Researcher: The target is a YdhG-like domain-containing protein, with this sequence: MKPNFLTFNGAVPRSPAIDAWFHQHPGELGAIAREWFEVMRAAGDEVLELLHDGCPVACFGDAPFGYVNVFTSHVNVGFFHGASLRDPAHLLQGDGRFMRHVKLKAGSPVNSAALAHLIEDAYAHIKSRVEHG

The binder is a nanobody, numbered sequentially along its chain, and starts as: QVQLQESGGGLVQAGGSLRLSCAASGYIFSRKARGWYRQAPGKEREFVAAIVGDTVKIYADSVKGRFTISRDNAKNTVYLQMNSLKPEDTAVYYCAAGRLRPDRPAYWGQGTQVTVSS

Where does it sit?

Modeller: On two helical stretches of the target, around Glu35 to Ala43 and Ser112 to Ala124, and on nearby loop residues such as Asp45. The binder's CDR1 reaches target Arg41 and Asp45, its CDR2 lies across both stretches, and its CDR3 meets target His117, Glu120 and Asp121. All structures and binding effects here are a model's informed guesses, not measurements.

Researcher: Take Arg104 to Tyr, in the binder's CDR3. Claim: this design and the starting one are predicted to bind about equally.

Modeller: False; it is predicted to bind worse. Arg104 forms a salt bridge with target Asp121, which neutral tyrosine cannot do, and the model finds no reliable placement for the variant.

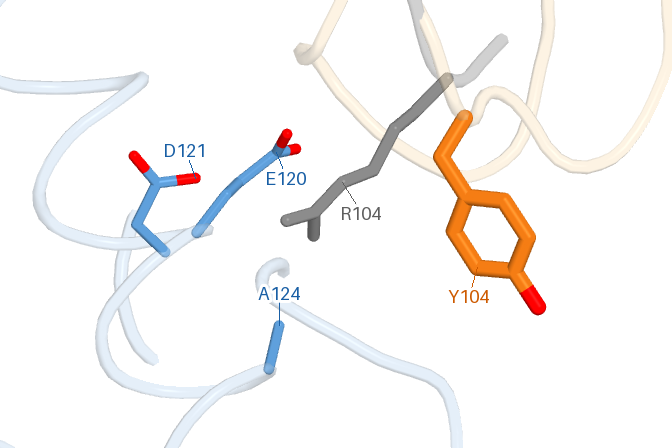
Arg104 to Tyr near target Glu120, Asp121 and Ala124, with the old side chain gray, the new one orange and target residues blue. The close-ups each come from a single predicted structure, whose polar contacts are dashed; a bond that most other predictions lack is treated as absent in the text.

Researcher: Tell me whether Arg101 to Tyr, also in CDR3, leaves predicted binding better or worse.

Modeller: Worse. Arg101 rests against target His117 and pairs with Asp121. With tyrosine the pose becomes uncertain, plausibly because that charge pair is gone.

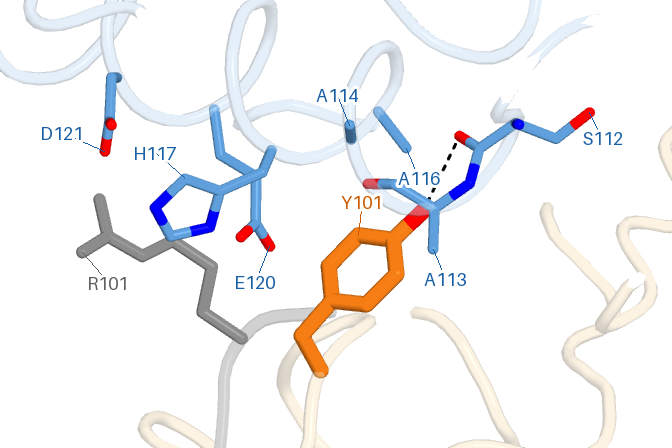
Arg101 to Tyr near target His117, Glu120 and Asp121.

Researcher: Suppose we introduce Arg101 to Glu. What happens to binding?

Modeller: It is expected to weaken, and no dependable pose emerges. Glutamate would replace the attraction to target Asp121 with repulsion, in an already acidic patch.

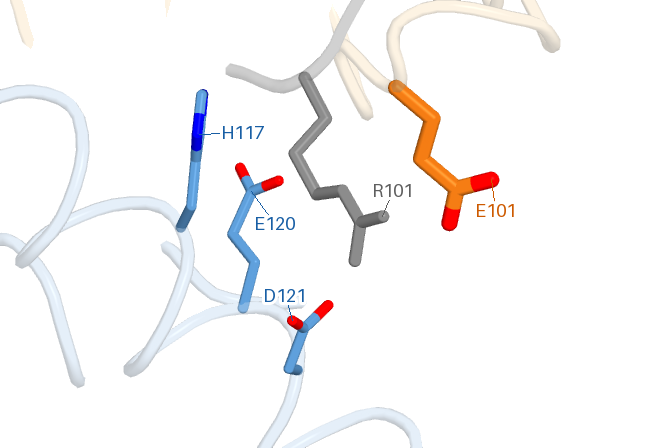
Arg101 to Glu, overlaid on the earlier pose, near target His117, Glu120 and Asp121.

Researcher: Statement: Leu100 to Gln, in CDR3, would impair recognition of the target. True?

Modeller: True, according to the prediction. Leu100 lies against target Ala116 and Glu120, while its backbone hydrogen-bonds to His117 and Glu120. The glutamine design has no settled placement, which suggests this spot prefers a nonpolar side chain.

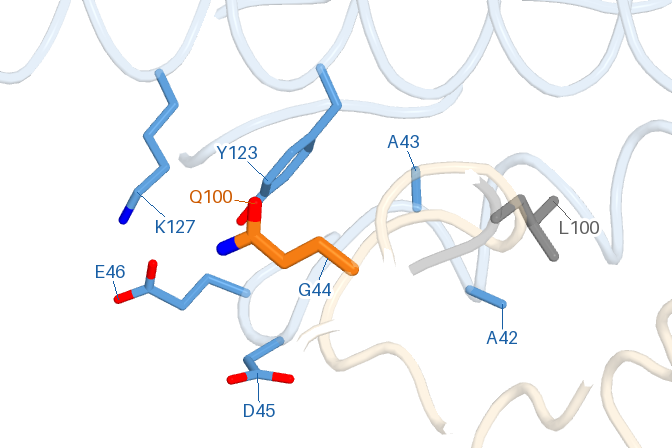
Leu100 to Gln, overlaid on the earlier pose, with target Ala43, Asp45 and Tyr123.

Researcher: Does Arg104 to Pro make the binder less effective?

Modeller: Yes, less effective in the model, which cannot place it with confidence. Proline gives up the salt bridge to target Asp121 and may also constrain the loop awkwardly.

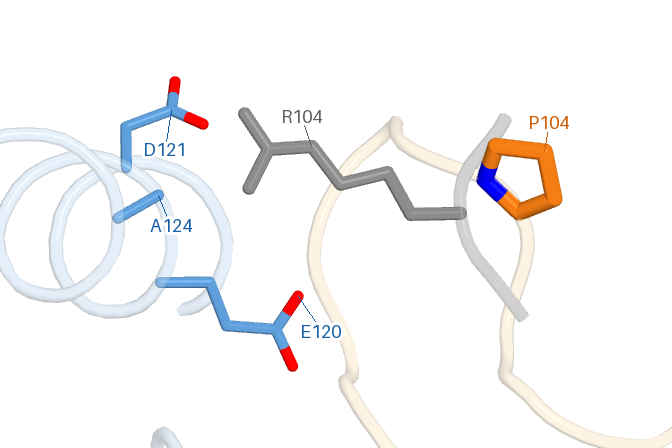
Arg104 to Pro, overlaid on the earlier pose, near target Glu120, Asp121 and Ala124.

Researcher: True or false: with Ile58 to Pro, in CDR2, the design is predicted to bind less tightly.

Modeller: True. Ile58 sits against target Ser112 and Ala113, and with proline the pose is unresolved. Proline has less reach and no backbone NH, so it may both lose those contacts and distort the binder's strand.

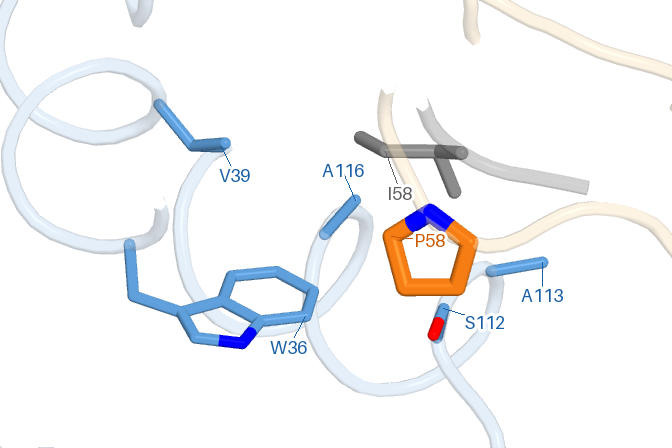
Ile58 to Pro, overlaid on the earlier pose, near target Trp36, Ser112 and Ala113.

Researcher: Claim: the Arg104 to Gln design and the starting one bind about equally in the model.

Modeller: False; it is predicted to bind worse, with an unreliable pose. Glutamine can hydrogen-bond, but here that apparently cannot replace the charge pairing with target Asp121.

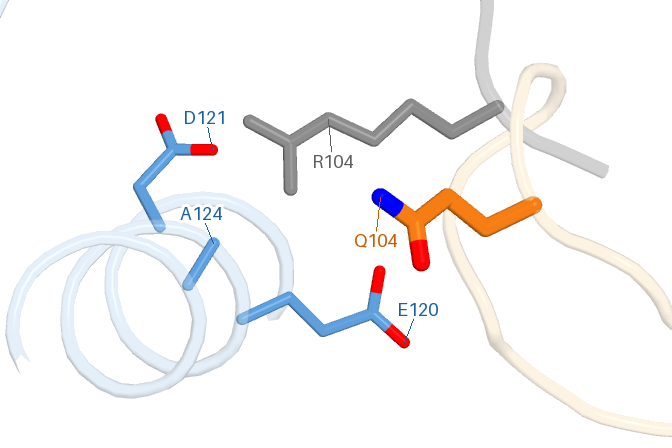
Arg104 to Gln near target Glu120, Asp121 and Ala124.

Researcher: Tell me whether Tyr59 to Trp in CDR2, with Arg101 to Leu and Pro102 to Glu in CDR3, is predicted to be better or worse.

Modeller: Worse, and the placement is uncertain. Tyr59 has no consistent target contact, and Pro102 only grazes target His117. Losing Arg101's salt bridge is a likely cause, but the mutations come together and cannot be separated. The starting design remains the current lead.

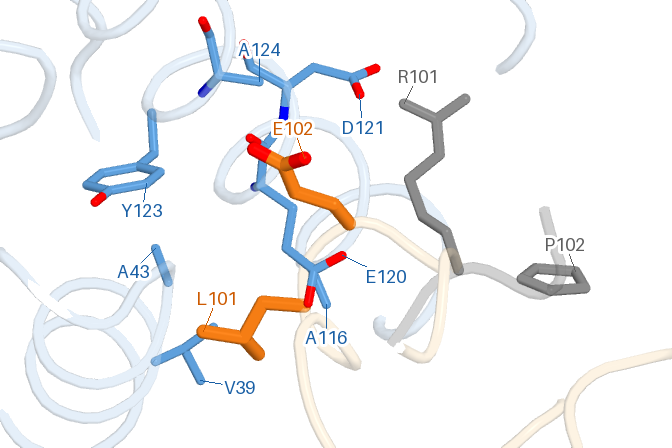
Arg101 to Leu and Pro102 to Glu, overlaid on the earlier pose, with target Ala116, Glu120 and Asp121.

Researcher: Suppose we combine Lys32 to His in CDR1, Val56 to Thr in CDR2 and Leu100 to Ile in CDR3. What happens?

Modeller: Binding is predicted to improve, and this becomes the current lead. His32 hydrogen-bonds to target Asp45, where lysine made a salt bridge. Thr56 keeps valine's contact with target Glu35 but not Glu38. Ile100 stays against target Ala116 and Glu120, keeping the backbone bond to Glu120 but not to His117. Elsewhere, binder Arg31 gains hydrogen bonds to the backbone of target Pro13 and Val47, and binder Arg99 meets target Gly44. The binder may be seated better overall, but no single mutation can take the credit.

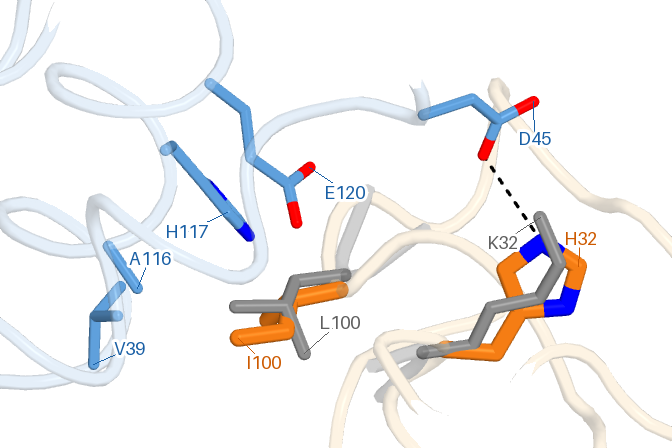
Leu100 to Ile and Lys32 to His, with target Asp45, Ala116 and Glu120.

Researcher: Statement: on this new lead, Arg101 to Tyr would impair recognition. True?

Modeller: True; predicted recognition is far worse. Arg101 now lies against target His117 and Asp121, keeps its salt bridge, and bonds to Glu120 through its backbone. Tyrosine again leaves the pose in doubt, pointing to a need for positive charge.

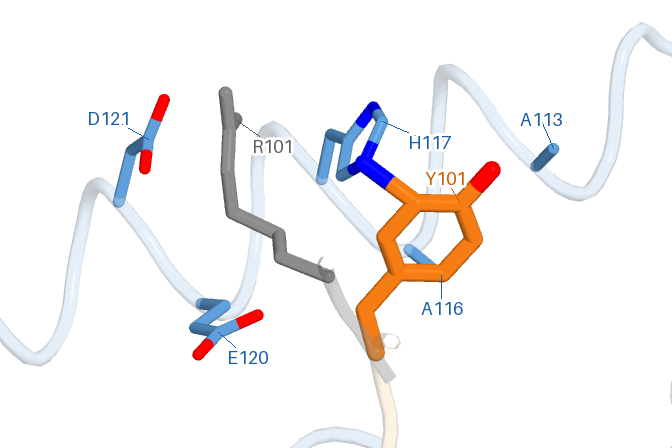
Arg101 to Tyr near target His117, Glu120 and Asp121.

Researcher: Does Ala106 to Lys, in CDR3, make the binder less effective?

Modeller: Yes, it is predicted to be less effective. Alanine makes no lasting target contact, whereas lysine forms a salt bridge with target Asp45. The contacts don't explain the decline, and an added charge pair is evidently no guarantee of a better design.

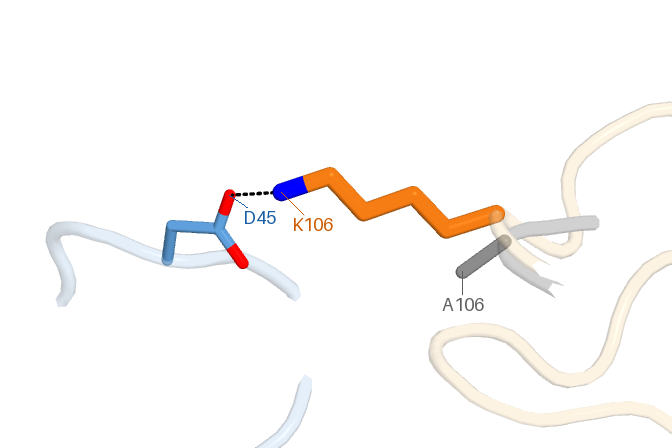
Ala106 to Lys near target Asp45.

Researcher: True or false: with Phe29 to Tyr, in CDR1, predicted binding is less tight than the current lead's.

Modeller: True, by a wide margin. Phe29 leans against target Asp45, and the tyrosine design cannot be placed reliably. The extra hydroxyl may be hard to accommodate, though the contacts don't establish that.

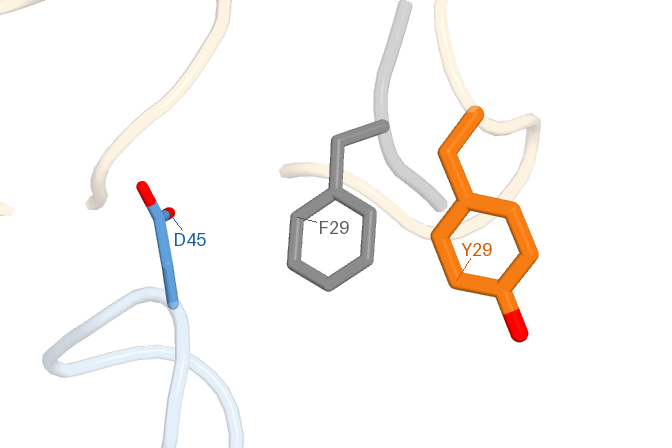
Phe29 to Tyr, overlaid on the earlier pose, near target Asp45.

Researcher: Claim: the Arg101 to Lys design and the current lead are predicted to bind about equally.

Modeller: False; it is predicted to bind better, and becomes the current lead. Lysine keeps the contacts with target His117 and Asp121, the salt bridge, and the backbone bond to Glu120. Retaining the charge probably explains why it is tolerated, but unchanged contacts cannot explain the gain.

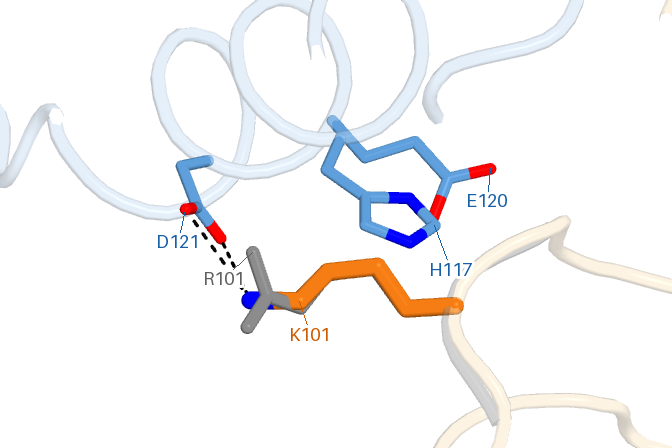
Arg101 to Lys near target His117, Glu120 and Asp121.

Researcher: Tell me whether Arg104 to Tyr, made on this lead, is predicted to be better or worse.

Modeller: Better, so it is carried forward. The salt bridge with target Asp121 becomes a hydrogen bond, and the ring settles against target Glu120 and Ala124. Binder Arg99 also gains a hydrogen bond to the backbone of target Ala43. This same mutation hurt the starting design, so the intervening changes matter. Perhaps they position the loop so that the ring's added contact outweighs the lost charge.

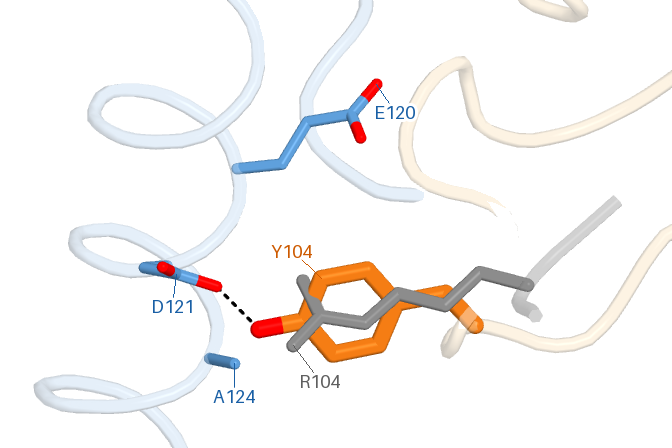
Arg104 to Tyr near target Glu120, Asp121 and Ala124.

Researcher: Suppose we introduce Pro105 to Val, in CDR3. What happens to binding?

Modeller: It is expected to improve, making this the current lead. Neither residue touches the target consistently, and binder Arg31 even loses its bond to target Pro13. Removing proline might let the loop relax beside Tyr104, but the contacts offer no explanation.

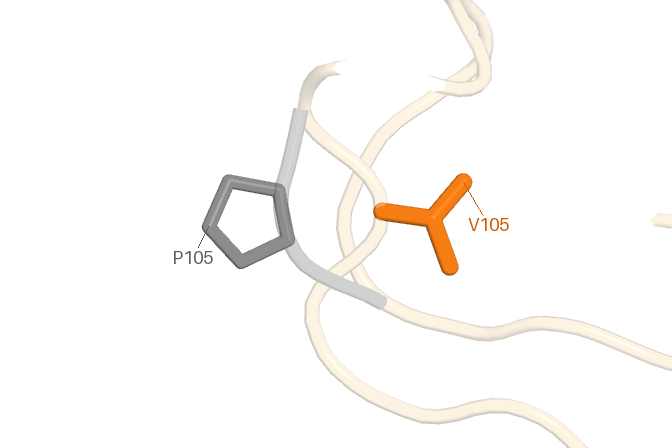
Pro105 to Val, with no target residue close enough to be drawn.

Researcher: Statement: Lys101 to Met would impair recognition. True?

Modeller: True; the prediction is far worse, with no trustworthy pose. Methionine is long and flexible like lysine, but uncharged. That makes this good evidence that the salt bridge to target Asp121 matters beyond simply filling the space.

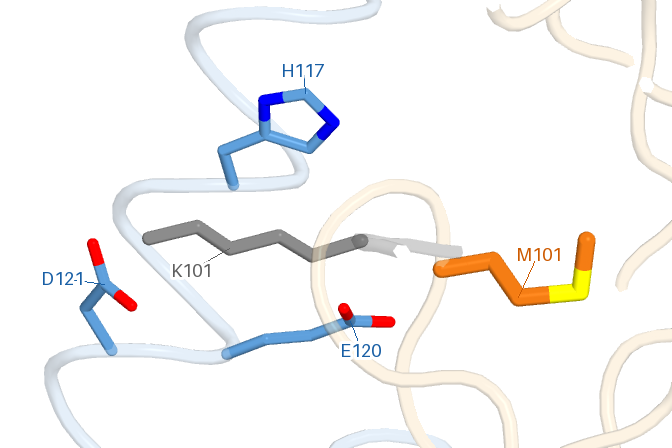
Lys101 to Met, overlaid on the earlier pose, near target His117, Glu120 and Asp121.

Researcher: Do Lys101 to Tyr, Pro102 to Glu and Asp103 to Glu, all in CDR3, together make the binder less effective?

Modeller: Yes, far less effective in the model. Tyr101 keeps lysine's other contacts but loses the salt bridge. Glu102 loses proline's faint touch on target His117. Glu103, where aspartate had no regular partner, pairs with target Arg86 but also sits near the like-charged Asp121. Binder Arg31 regains its bond to target Pro13. Making the loop more negative beside an acidic patch probably costs more than these gains repay, though no mutation is isolated.

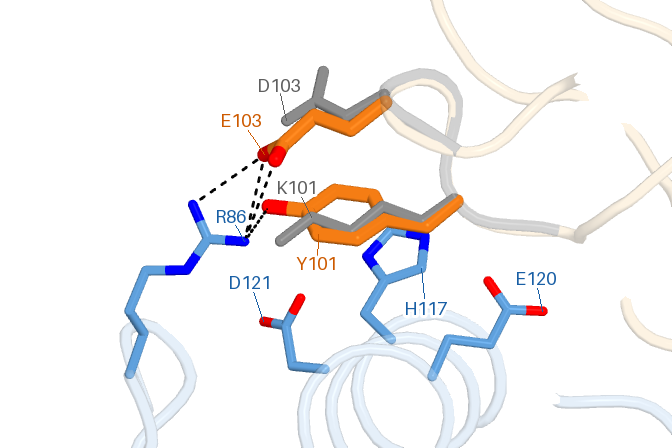
Lys101 to Tyr and Asp103 to Glu, with target Arg86, His117, Glu120 and Asp121.

Researcher: True or false: with Phe29 to Asp in CDR1, Lys57 to Thr in CDR2 and Lys101 to Tyr in CDR3, predicted binding is less tight than the current lead's.

Modeller: True. Binder positions 29 and 57 have no stable target contact in either design. Tyr101 keeps the contact with target His117 and the backbone bond to Glu120, but loses Asp121 altogether, while binder His32 comes to rest against target Asp45. The decline fits the other losses of positive charge at 101, although the accompanying mutations may contribute.

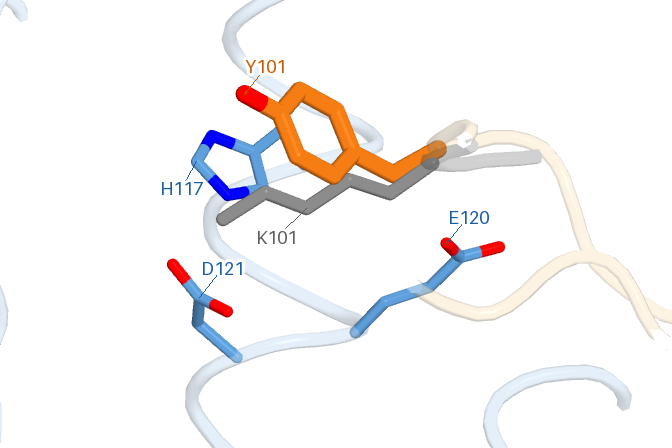
Lys101 to Tyr near target His117, Glu120 and Asp121.

Researcher: Which design is best overall?

Modeller: The one carrying Lys32 to His, Val56 to Thr, Leu100 to Ile, Arg101 to Lys, Arg104 to Tyr and Pro105 to Val. It is predicted to bind far better than the start, with a confidently modelled interface. Its sequence is: QVQLQESGGGLVQAGGSLRLSCAASGYIFSRHARGWYRQAPGKEREFVAAIVGDTTKIYADSVKGRFTISRDNAKNTVYLQMNSLKPEDTAVYYCAAGRIKPDYVAYWGQGTQVTVSS

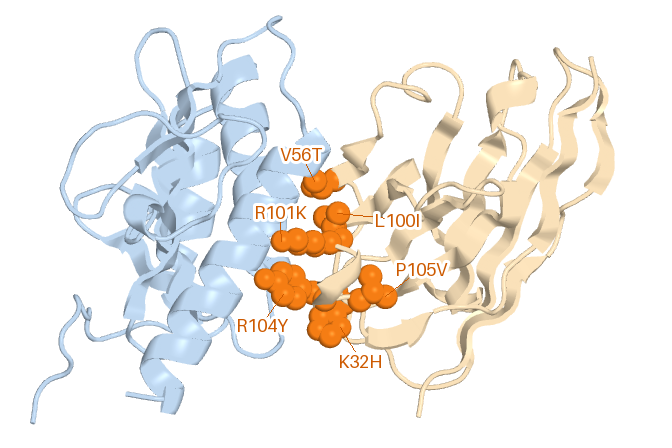
The whole final complex, with the target pale blue, the binder pale orange and side chains that differ from the start as orange spheres.

Researcher: What does this target want from a binder?

Modeller: The predictions favor a CDR3 fitted to the target helix bearing His117, Glu120 and Asp121. Binder position 101 needs a positive charge for target Asp121, with lysine preferred to arginine. Position 100 suits a branched, nonpolar side chain against target Ala116. Tyrosine at 104 adds contact with target Glu120 and Ala124, but helps only with the earlier changes in place, and valine is then favored over proline at 105.

Around that core, binder Arg99 pairs with target Asp45 and bonds to the backbone of Ala43, while binder Arg31 holds the backbone of target Val47. Binder Thr56 meets target Glu35, binder Ile58 covers target Trp36 and Ser112, and the framework's Phe47 rests on target Ala113.

The predictions argue against neutral or acidic residues at binder position 101, glutamine at 100, proline at 58 and tyrosine at 29. They also disfavor proline or glutamine at 104 in the starting design, lysine at 106 despite its salt bridge, and probably extra negative charge near target Asp121.